The binder covered a largely helical surface of phosphoglycolate phosphatase, where hydrophobic side chains lay among charged residues and the exposed backbone of neighbouring loops. All structures and binding effects described here were computed; none was measured.

Target sequence: MTSDKVAILFDIDGTLIVTDGAGSTSWSMAFKEIYNIDAQIDRYSDIGMTDPEVARRTFEAVIGRAPTKAEFSRLLERRMHYLTESVQDSKGYHVLPGVEDLLPKLIAQGYLLGLVTGNLEAAAHIKLHRASLNRFFSFGGYGSDSPSRTELTILAMRRANVIYGGSITHDEFIAIGDTPNDIIAAHEAGIECIAVASHKYDVDTLKAAGADFVLASLLDELPFKLKM

Starting minibinder, 77 residues: MRRRRRTPEDRERDERVLEAALEYLDRGRFWSTDVAKNLLLQVPDGLSPEERLAVIEELDRMDAEEIRRIAEEFLRE

Predicted complex (target, then binder):
């Protein structure tokens, strides 16, 4: 049976928002500026891959070697600059159904909300800024922390406990994401996962991947109660 | 979860949360104030959902200077 929850860990892309290519566009702009190459970012990124992994994999594919530390840092910095513009300019950017009503309700009910995301920390906040969603989240595990989504989940839980007093148990965390990788990472971190069929994966696929709960969207009622 | 009376552990937690909020504000990013507002919301104890919504609405109207002042006042007791 579902334990009462204290903290909820949200994925961003495909769960809270869709940026409609802004992420890929910003990588393309950075590669064009620095290397004068029209990189096809979508060919080198998989769902759930962290920003550093996307950068490294794309660089290796189009340049033909590993980047130096300085080259890597510059690429990430320039991508962040372009991401600010591409997120703001994205015509297909939108908040997924239910999110804008759910997040204030959860905060009002006393839940602690955090992020688990493959985005660099700055990228996560840039993406959420356009929809004014940053005000709902106070901790996270970001792609800058590790290439392993499992490790990002564990780090988010640790950061919550560092800030909030060290008493939140694994049973009191739950993850919300839209991919099988979100489910796997949550389970490897020892917490339950709600999967939402809001993006690429349908309900049946998410059930088969082992989600503890599957919702068609965040318009649906969440399957747990605040621990009181 | 906890009684309405503040314990030493409650005060220590509040201080960590407030220090985190100030640290975010010190970063000076355009999103820093929004994150700090969320941290400040976690300091009051025993609020009903309606009371939390009222606090959220009040915080939403504040800028970084106001948020810093509030956090610093809480730390002073």
């Amino acid at each position: 049976m579902t334990s009462d929850k204290v903290a909820i860990l949200f994925d961003i892309d495909g769960t809270l928002i869709v940026t409609d290519g802004a992420g890929s566009t910003s990588w393309s702009m950075a590669f064009k500026e620095i290397y004068n190459i029209d990189a096809q970012i979508d060919r080198y990124s998989d769902i759930g891959m962290t920003d550093p992994e996307v950068a490294r994999r794309t660089f290796e594919a189009v340049i033909g070697r590993a980047p130096t530390k300085a080259e890597f840092s510059r690429l990430l910095e320039r991508r962040m600059h372009y991401l600010t513009e591409s997120v703001q300019d994205s015509k297909g950017y939108h908040v997924l159904p239910g999110v804008e009503d759910l997040l204030p309700k959860l905060i009002a009910q006393g839940y602690l909300l955090g992020l688990v995301t493959g985005n660099l920390e700055a990228a996560a906040h840039i993406k959420l800024h356009r929809a004014s969603l940053n005000r709902f989240f106070s901790f996270g595990g970001y792609g800058s922390d590790s290439p392993s989504r499992t490790e990002l989940t564990i780090l988010a839980m640790r950061r919550a406990n560092v800030i909030y007093g060290g008493s939140i148990t694994h049973d009191e965390f739950i993850a919300i994401g839209d991919t099988p990788n979100d489910i796997i990472a949550a389970h490897e971190a020892g917490i339950e996962c709600i999967a939402v069929a809001s993006h690429k994966y349908d309900v049946d696929t998410l059930k088969a991947a082992g989600a503890d709960f599957v919702l068609a969207s965040l318009l649906d009622e969440l399957p747990f109660k605040l621990k009181m | 979860m906890r009684r309405r009376r503040r314990t030493p552990e409650d005060r220590e937690r509040d201080e960590r949360v407030l220090e985190a909020a100030l640290e975010y504000l010190d970063r000076g990013r355009f999103w820093s104030t929004d994150v700090a507002k969320n941290l400040l919301l976690q300091v009051p104890d025993g609020l009903s959902p309606e009371e939390r919504l009222a606090v959220i609405e009040e915080l939403d109207r504040m800028d970084a200077e106001e948020i810093r002042r509030i956090a610093e006042e809480f730390l002073r007791e």

Binder helix 1 lay against target Val162, Ile163 and Tyr164 and reached Glu121. Helix 2 crossed the target segment from Asn134 to Ser138, and helix 3 met target Ile107, Ala108 and Gly110. Each mutant was made from the template, meaning the best design up to that point, and compared with it.

## Mutant 1: Gln42→His

Introduced into binder helix 2, Gln42→His produced a gain in predicted binding. Histidine rested against target Leu112 and Tyr164, as glutamine had, so the contacts alone did not explain the gain. Its flat ring may have fitted better between these aliphatic and aromatic neighbours. This mutant became the template.

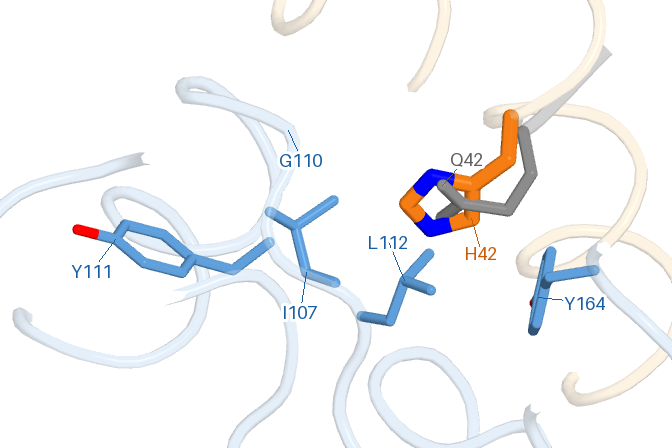
Gln42→His, with the old side chain in gray, the new one in orange, and target residues including Leu112 and Tyr164 in blue. These views use one predicted model apiece and draw its polar contacts as dashes; the text counts only contacts that most of the models share.

## Mutant 2: His42→Ile

At the same binder position, His42→Ile greatly weakened modelled binding. Isoleucine still touched target Leu112 and Tyr164, but binder Ala20 lost contact with target Ile163, binder Val35 left target Ser138, and binder Asn38 lost its hydrogen bond to the target Arg135 backbone. Branching close to the main chain, absent from glutamine and histidine, may have shifted the helix. His42 was retained.

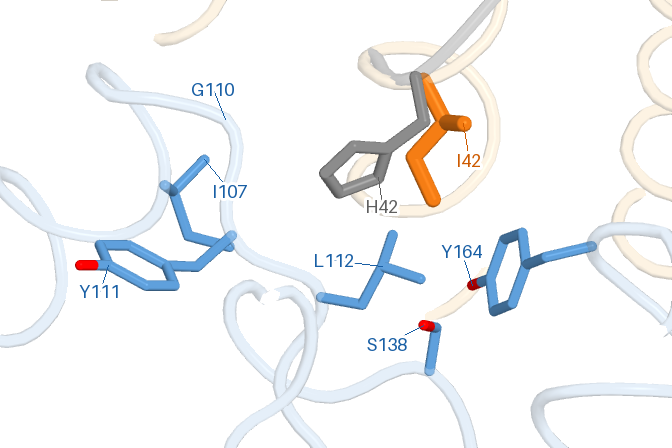
His42→Ile beside target Leu112, Ser138 and Tyr164.

## Mutant 3: Arg52→Asn

The Arg52→Asn mutant fell far below the template in predicted binding. From binder helix 3, arginine had lain across target Ala108 and Gly110 and hydrogen-bonded to the Ala108 backbone. The mutant could not be placed reliably, leaving its contacts unknown. Asparagine may have lacked the reach to do the same job, and it was discarded.

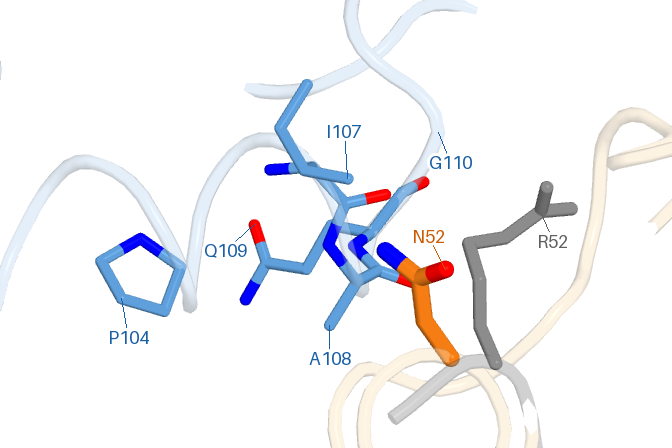
Arg52→Asn, overlaid on the template's pose, near target Ala108 and Gly110.

## Mutant 4: Val17→Ile

Carrying Val17→Ile in helix 1, the binder was predicted to attach more firmly. Both residues contacted target Ile163 and Tyr164, and the mutant also gained a hydrogen bond from binder Arg13 to the target Tyr164 backbone. The extra carbon plausibly filled this hydrophobic contact more completely and settled the helix. Ile17 joined His42 in the template.

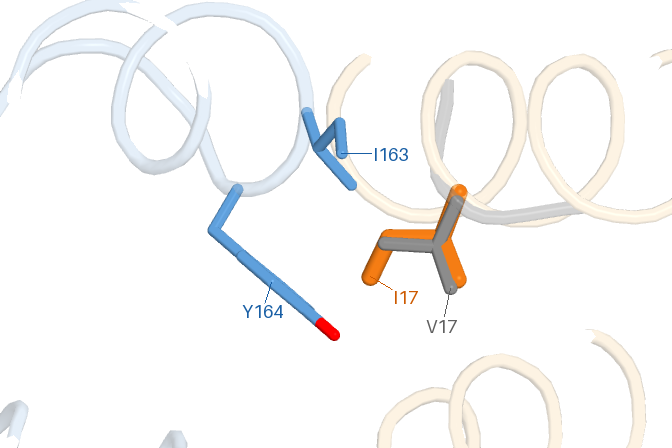
Val17→Ile facing target Ile163 and Tyr164.

## Mutant 5: Tyr24→Arg

Placed in the template, Tyr24→Arg produced a large loss in computed binding. This helix 1 tyrosine had only grazed target Glu121 and Ser138, yet the mutant had no dependable binding position. Such light contact did not account for the loss; the ring may instead have supported the binder's own fold. Tyr24 was kept.

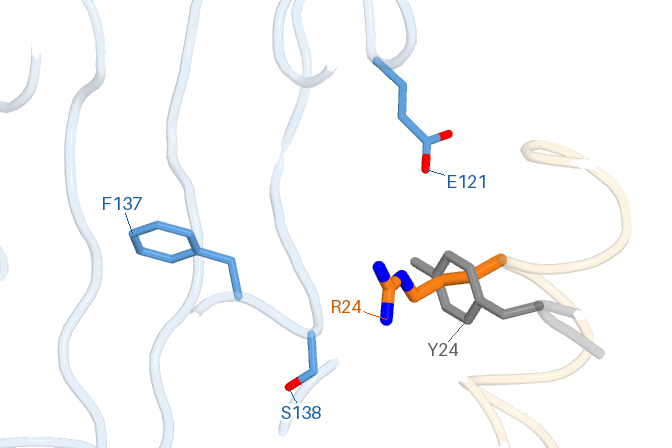
Tyr24→Arg, superimposed on the template's pose, with target Glu121, Phe137 and Ser138.

## Mutant 6: Arg52→Val

In binder helix 3, Arg52→Val sharply weakened predicted binding. Arginine had covered target Ala108 and Gly110, whereas the valine mutant's placement was uncertain. Valine is short, like asparagine, and its side chain cannot donate hydrogen bonds, which probably made it a poor partner for exposed backbone. The template was unchanged.

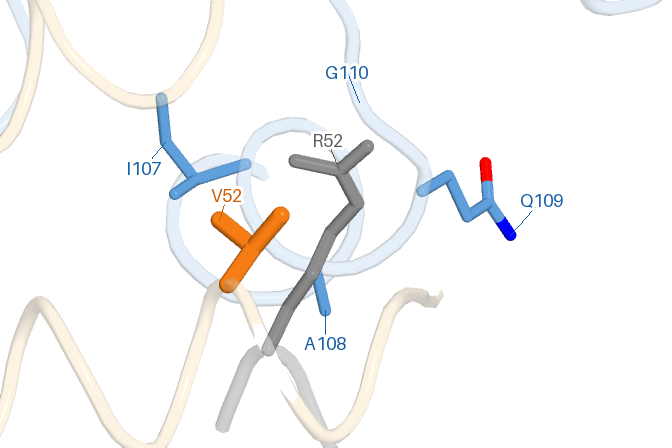
Arg52→Val, laid onto the template's pose, beside target Ile107 through Gly110.

## Mutant 7: Arg13→Phe

In modelled binding, the Arg13→Phe mutant underperformed the template by a wide margin. The helix 1 arginine had leaned on target Tyr164 and hydrogen-bonded to its backbone; with phenylalanine, no trustworthy arrangement emerged. The rigid, bulky ring could not supply that bond and may have been hard to accommodate. The replacement was dropped.

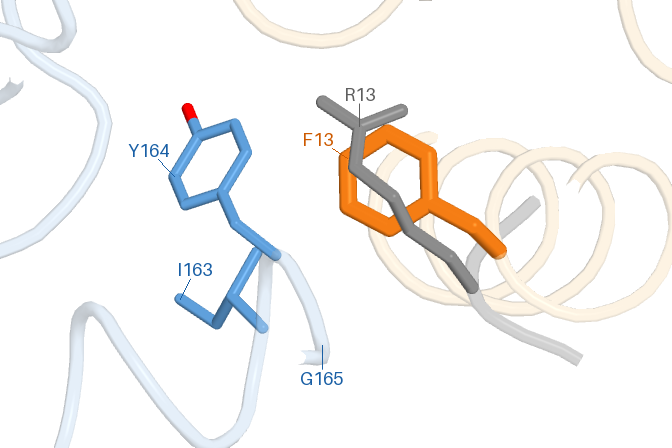
Arg13→Phe near target Ile163, Tyr164 and Gly165.

## Mutant 8: Arg52→Gln

With Arg52→Gln, the binder was expected to attach far less firmly. The template's contacts with target Ala108 and Gly110 gave way to a complex too uncertain to interpret. Glutamine is polar and longer than asparagine, so the result suggested a need for arginine's full length or its charged guanidinium group. Arg52 stayed.

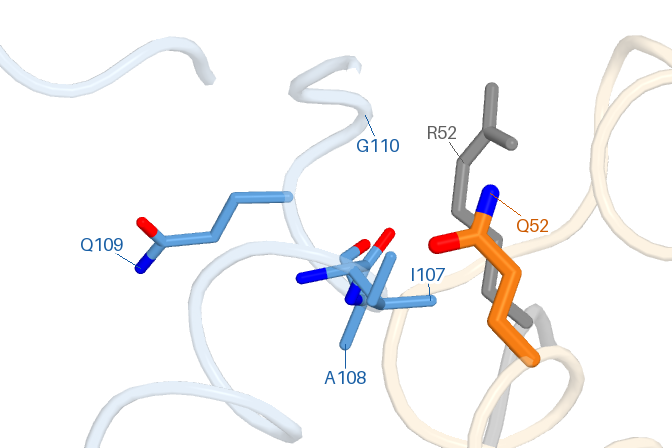
Arg52→Gln alongside target Ala108, Gln109 and Gly110.

## Mutant 9: Leu53→Tyr

Introduced into binder helix 3, Leu53→Tyr produced no net change in predicted binding. Leucine and tyrosine each contacted target Ala108. The larger ring found no additional partner, suggesting that there was room for it but little to gain. The template kept leucine.

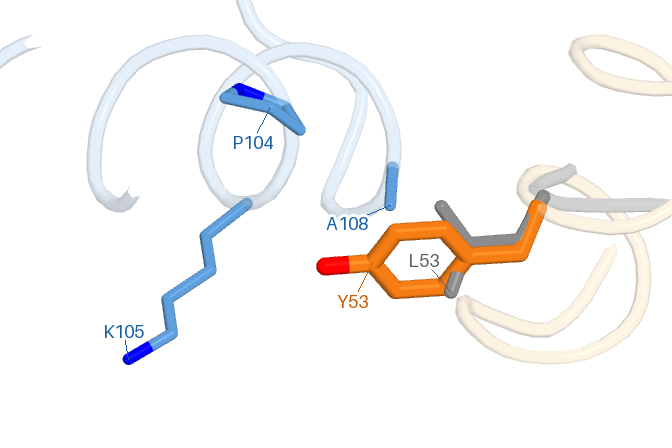
Leu53→Tyr with target Pro104, Lys105 and Ala108.

## Mutant 10: Ile17→Tyr

The helix 1 replacement Ile17→Tyr greatly weakened computed binding. Tyrosine still met target Ile163 and Tyr164, but binder Arg13 lost its hydrogen bond to the Tyr164 backbone, and binder Ala20 parted from Ile163. Since isoleucine had improved on valine, this site appeared to reward a little extra bulk, while a large ring probably propped the helix away. Ile17 was retained.

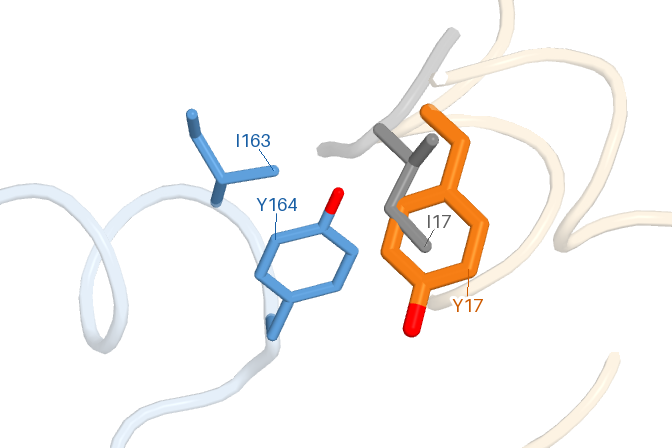
Ile17→Tyr opposite target Ile163 and Tyr164.

## Mutant 11: Asp34→Tyr

The Asp34→Tyr mutant underperformed the template in predicted binding. From binder helix 2, either side chain lay against target Asn134 and Arg135, so no lost contact explained the decline. Aspartate's negative charge may have complemented the target arginine better than a neutral ring did. Asp34 remained.

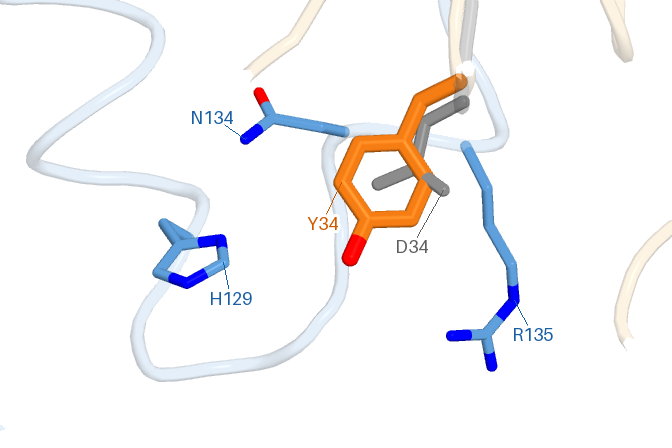
Asp34→Tyr near target His129, Asn134 and Arg135.

## Mutant 12: Ile56→Met

Bearing Ile56→Met in helix 3, the binder was predicted to hold the target more firmly. Isoleucine had touched target Ile107, whereas methionine reached target Phe136. Binder Leu39 also gained contact with target Ile163, and binder Leu53 with target Pro104. The flexible, unbranched side chain, whose sulfur pairs well with aromatic rings, may have let helices 2 and 3 sit closer to the target. Met56 was carried forward.

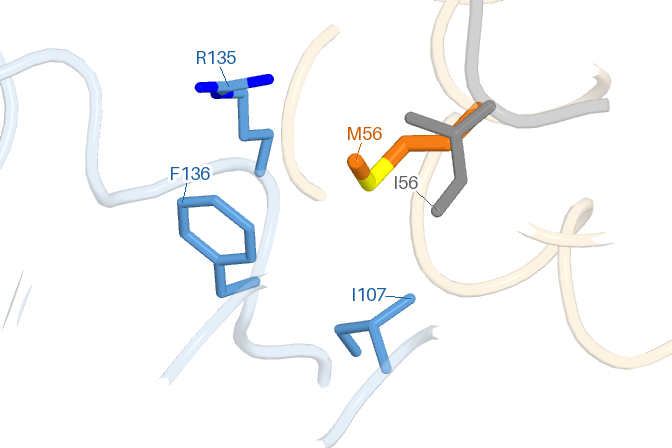
Ile56→Met among target Ile107, Arg135 and Phe136.

## Mutant 13: Trp31→Phe

Made in the new template, Trp31→Phe produced no appreciable change in modelled binding. The helix 2 tryptophan had contacted target Ala122 and His125; phenylalanine kept His125 and exchanged Ala122 for Glu121. Either aromatic ring seemed sufficient beside the target histidine. The template kept Trp31.

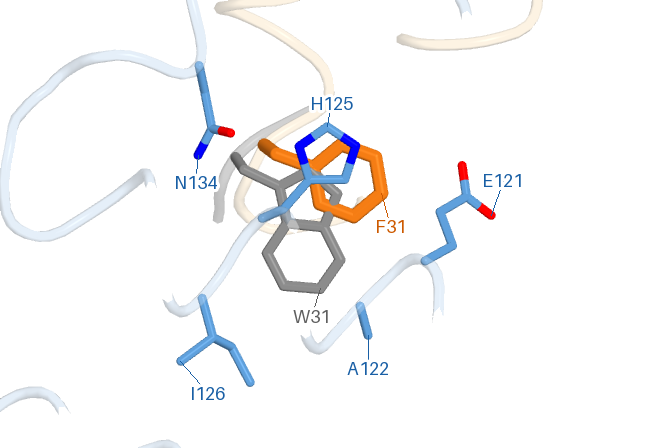
Trp31→Phe beside target Glu121, Ala122 and His125.

## Mutant 14: Asn38→Arg

In binder helix 2, Asn38→Arg severely weakened predicted binding. Asparagine had nestled against target Arg135 through Ser138, hydrogen-bonding to Ser138 and to the backbone of Arg135 and Phe136. No reliable complex was obtained with arginine, which was probably too long to reproduce the compact amide's bonding geometry. Asn38 was preserved.

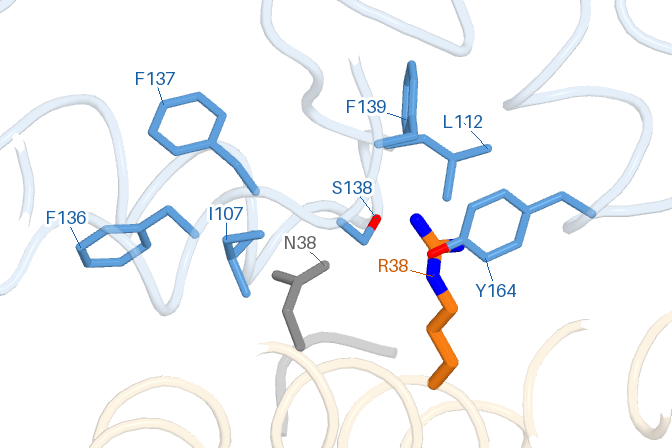
Asn38→Arg, overlaid on the template's pose, with target Phe136, Phe137 and Ser138.

## Mutant 15: Arg52→Leu

The Arg52→Leu mutant trailed far behind the template in computed binding. Arginine had contacted target Ala108 and Gly110 and bonded to the Ala108 backbone, while the mutant's position was unresolved. Hydrophobic bulk apparently substituted for the long, charged side chain no better than the amides or valine had. Leucine was not adopted.

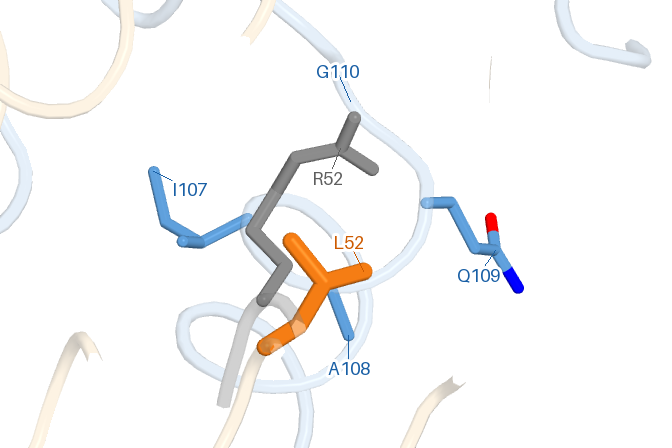
Arg52→Leu, superimposed on the template's pose, near target Ala108 and Gly110.

## Mutant 16: Arg13→Val

Carrying Arg13→Val, the binder was expected to attach about as firmly as before. In this template, arginine touched target Tyr164 without the earlier hydrogen bond, and valine maintained the contact. A compact side chain thus seemed acceptable where phenylalanine had not been, although the two were tried in different templates. Arg13 was left in place.

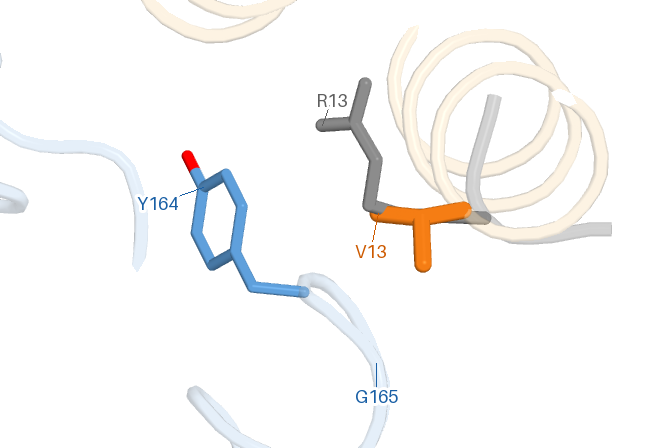
Arg13→Val next to target Tyr164 and Gly165.

## The resulting design

The best design combined Val17→Ile, Gln42→His and Ile56→Met. Its predicted binding far exceeded that of the starting design, and its interface was modelled with confidence.

Final sequence: MRRRRRTPEDRERDERILEAALEYLDRGRFWSTDVAKNLLLHVPDGLSPEERLAVMEELDRMDAEEIRRIAEEFLRE

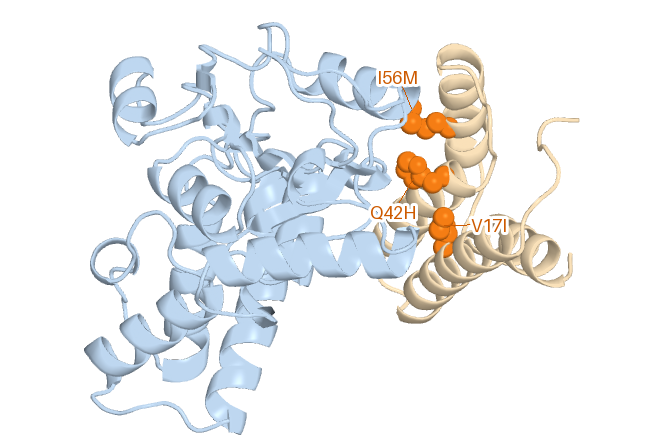
The whole final complex, with the target in pale blue, the binder in pale orange, and binder side chains Ile17, His42 and Met56 as orange spheres.

The predictions favored a binder that paired polar side chains with the target's exposed backbone: a compact asparagine at position 38 against target Arg135 through Ser138, and arginine at 52 across target Ala108 and Gly110. Around these, they favored closely fitted packing, with isoleucine at 17 on target Ile163 and Tyr164, histidine at 42 against target Leu112 and Tyr164, and methionine at 56 reaching target Phe136. Aspartate was preferred to tyrosine at 34, beside target Arg135. Salt bridges from binder Arg27 to target Glu121 and from binder Asp60 to target Arg135 were present but untested.

The binder tolerated valine at 13, phenylalanine at 31 and tyrosine at 53 without predicted benefit. The predictions argued against large aromatic rings at 13, 17 and 34, isoleucine at 42, arginine at 24 or 38, and every shorter, uncharged residue tried at 52.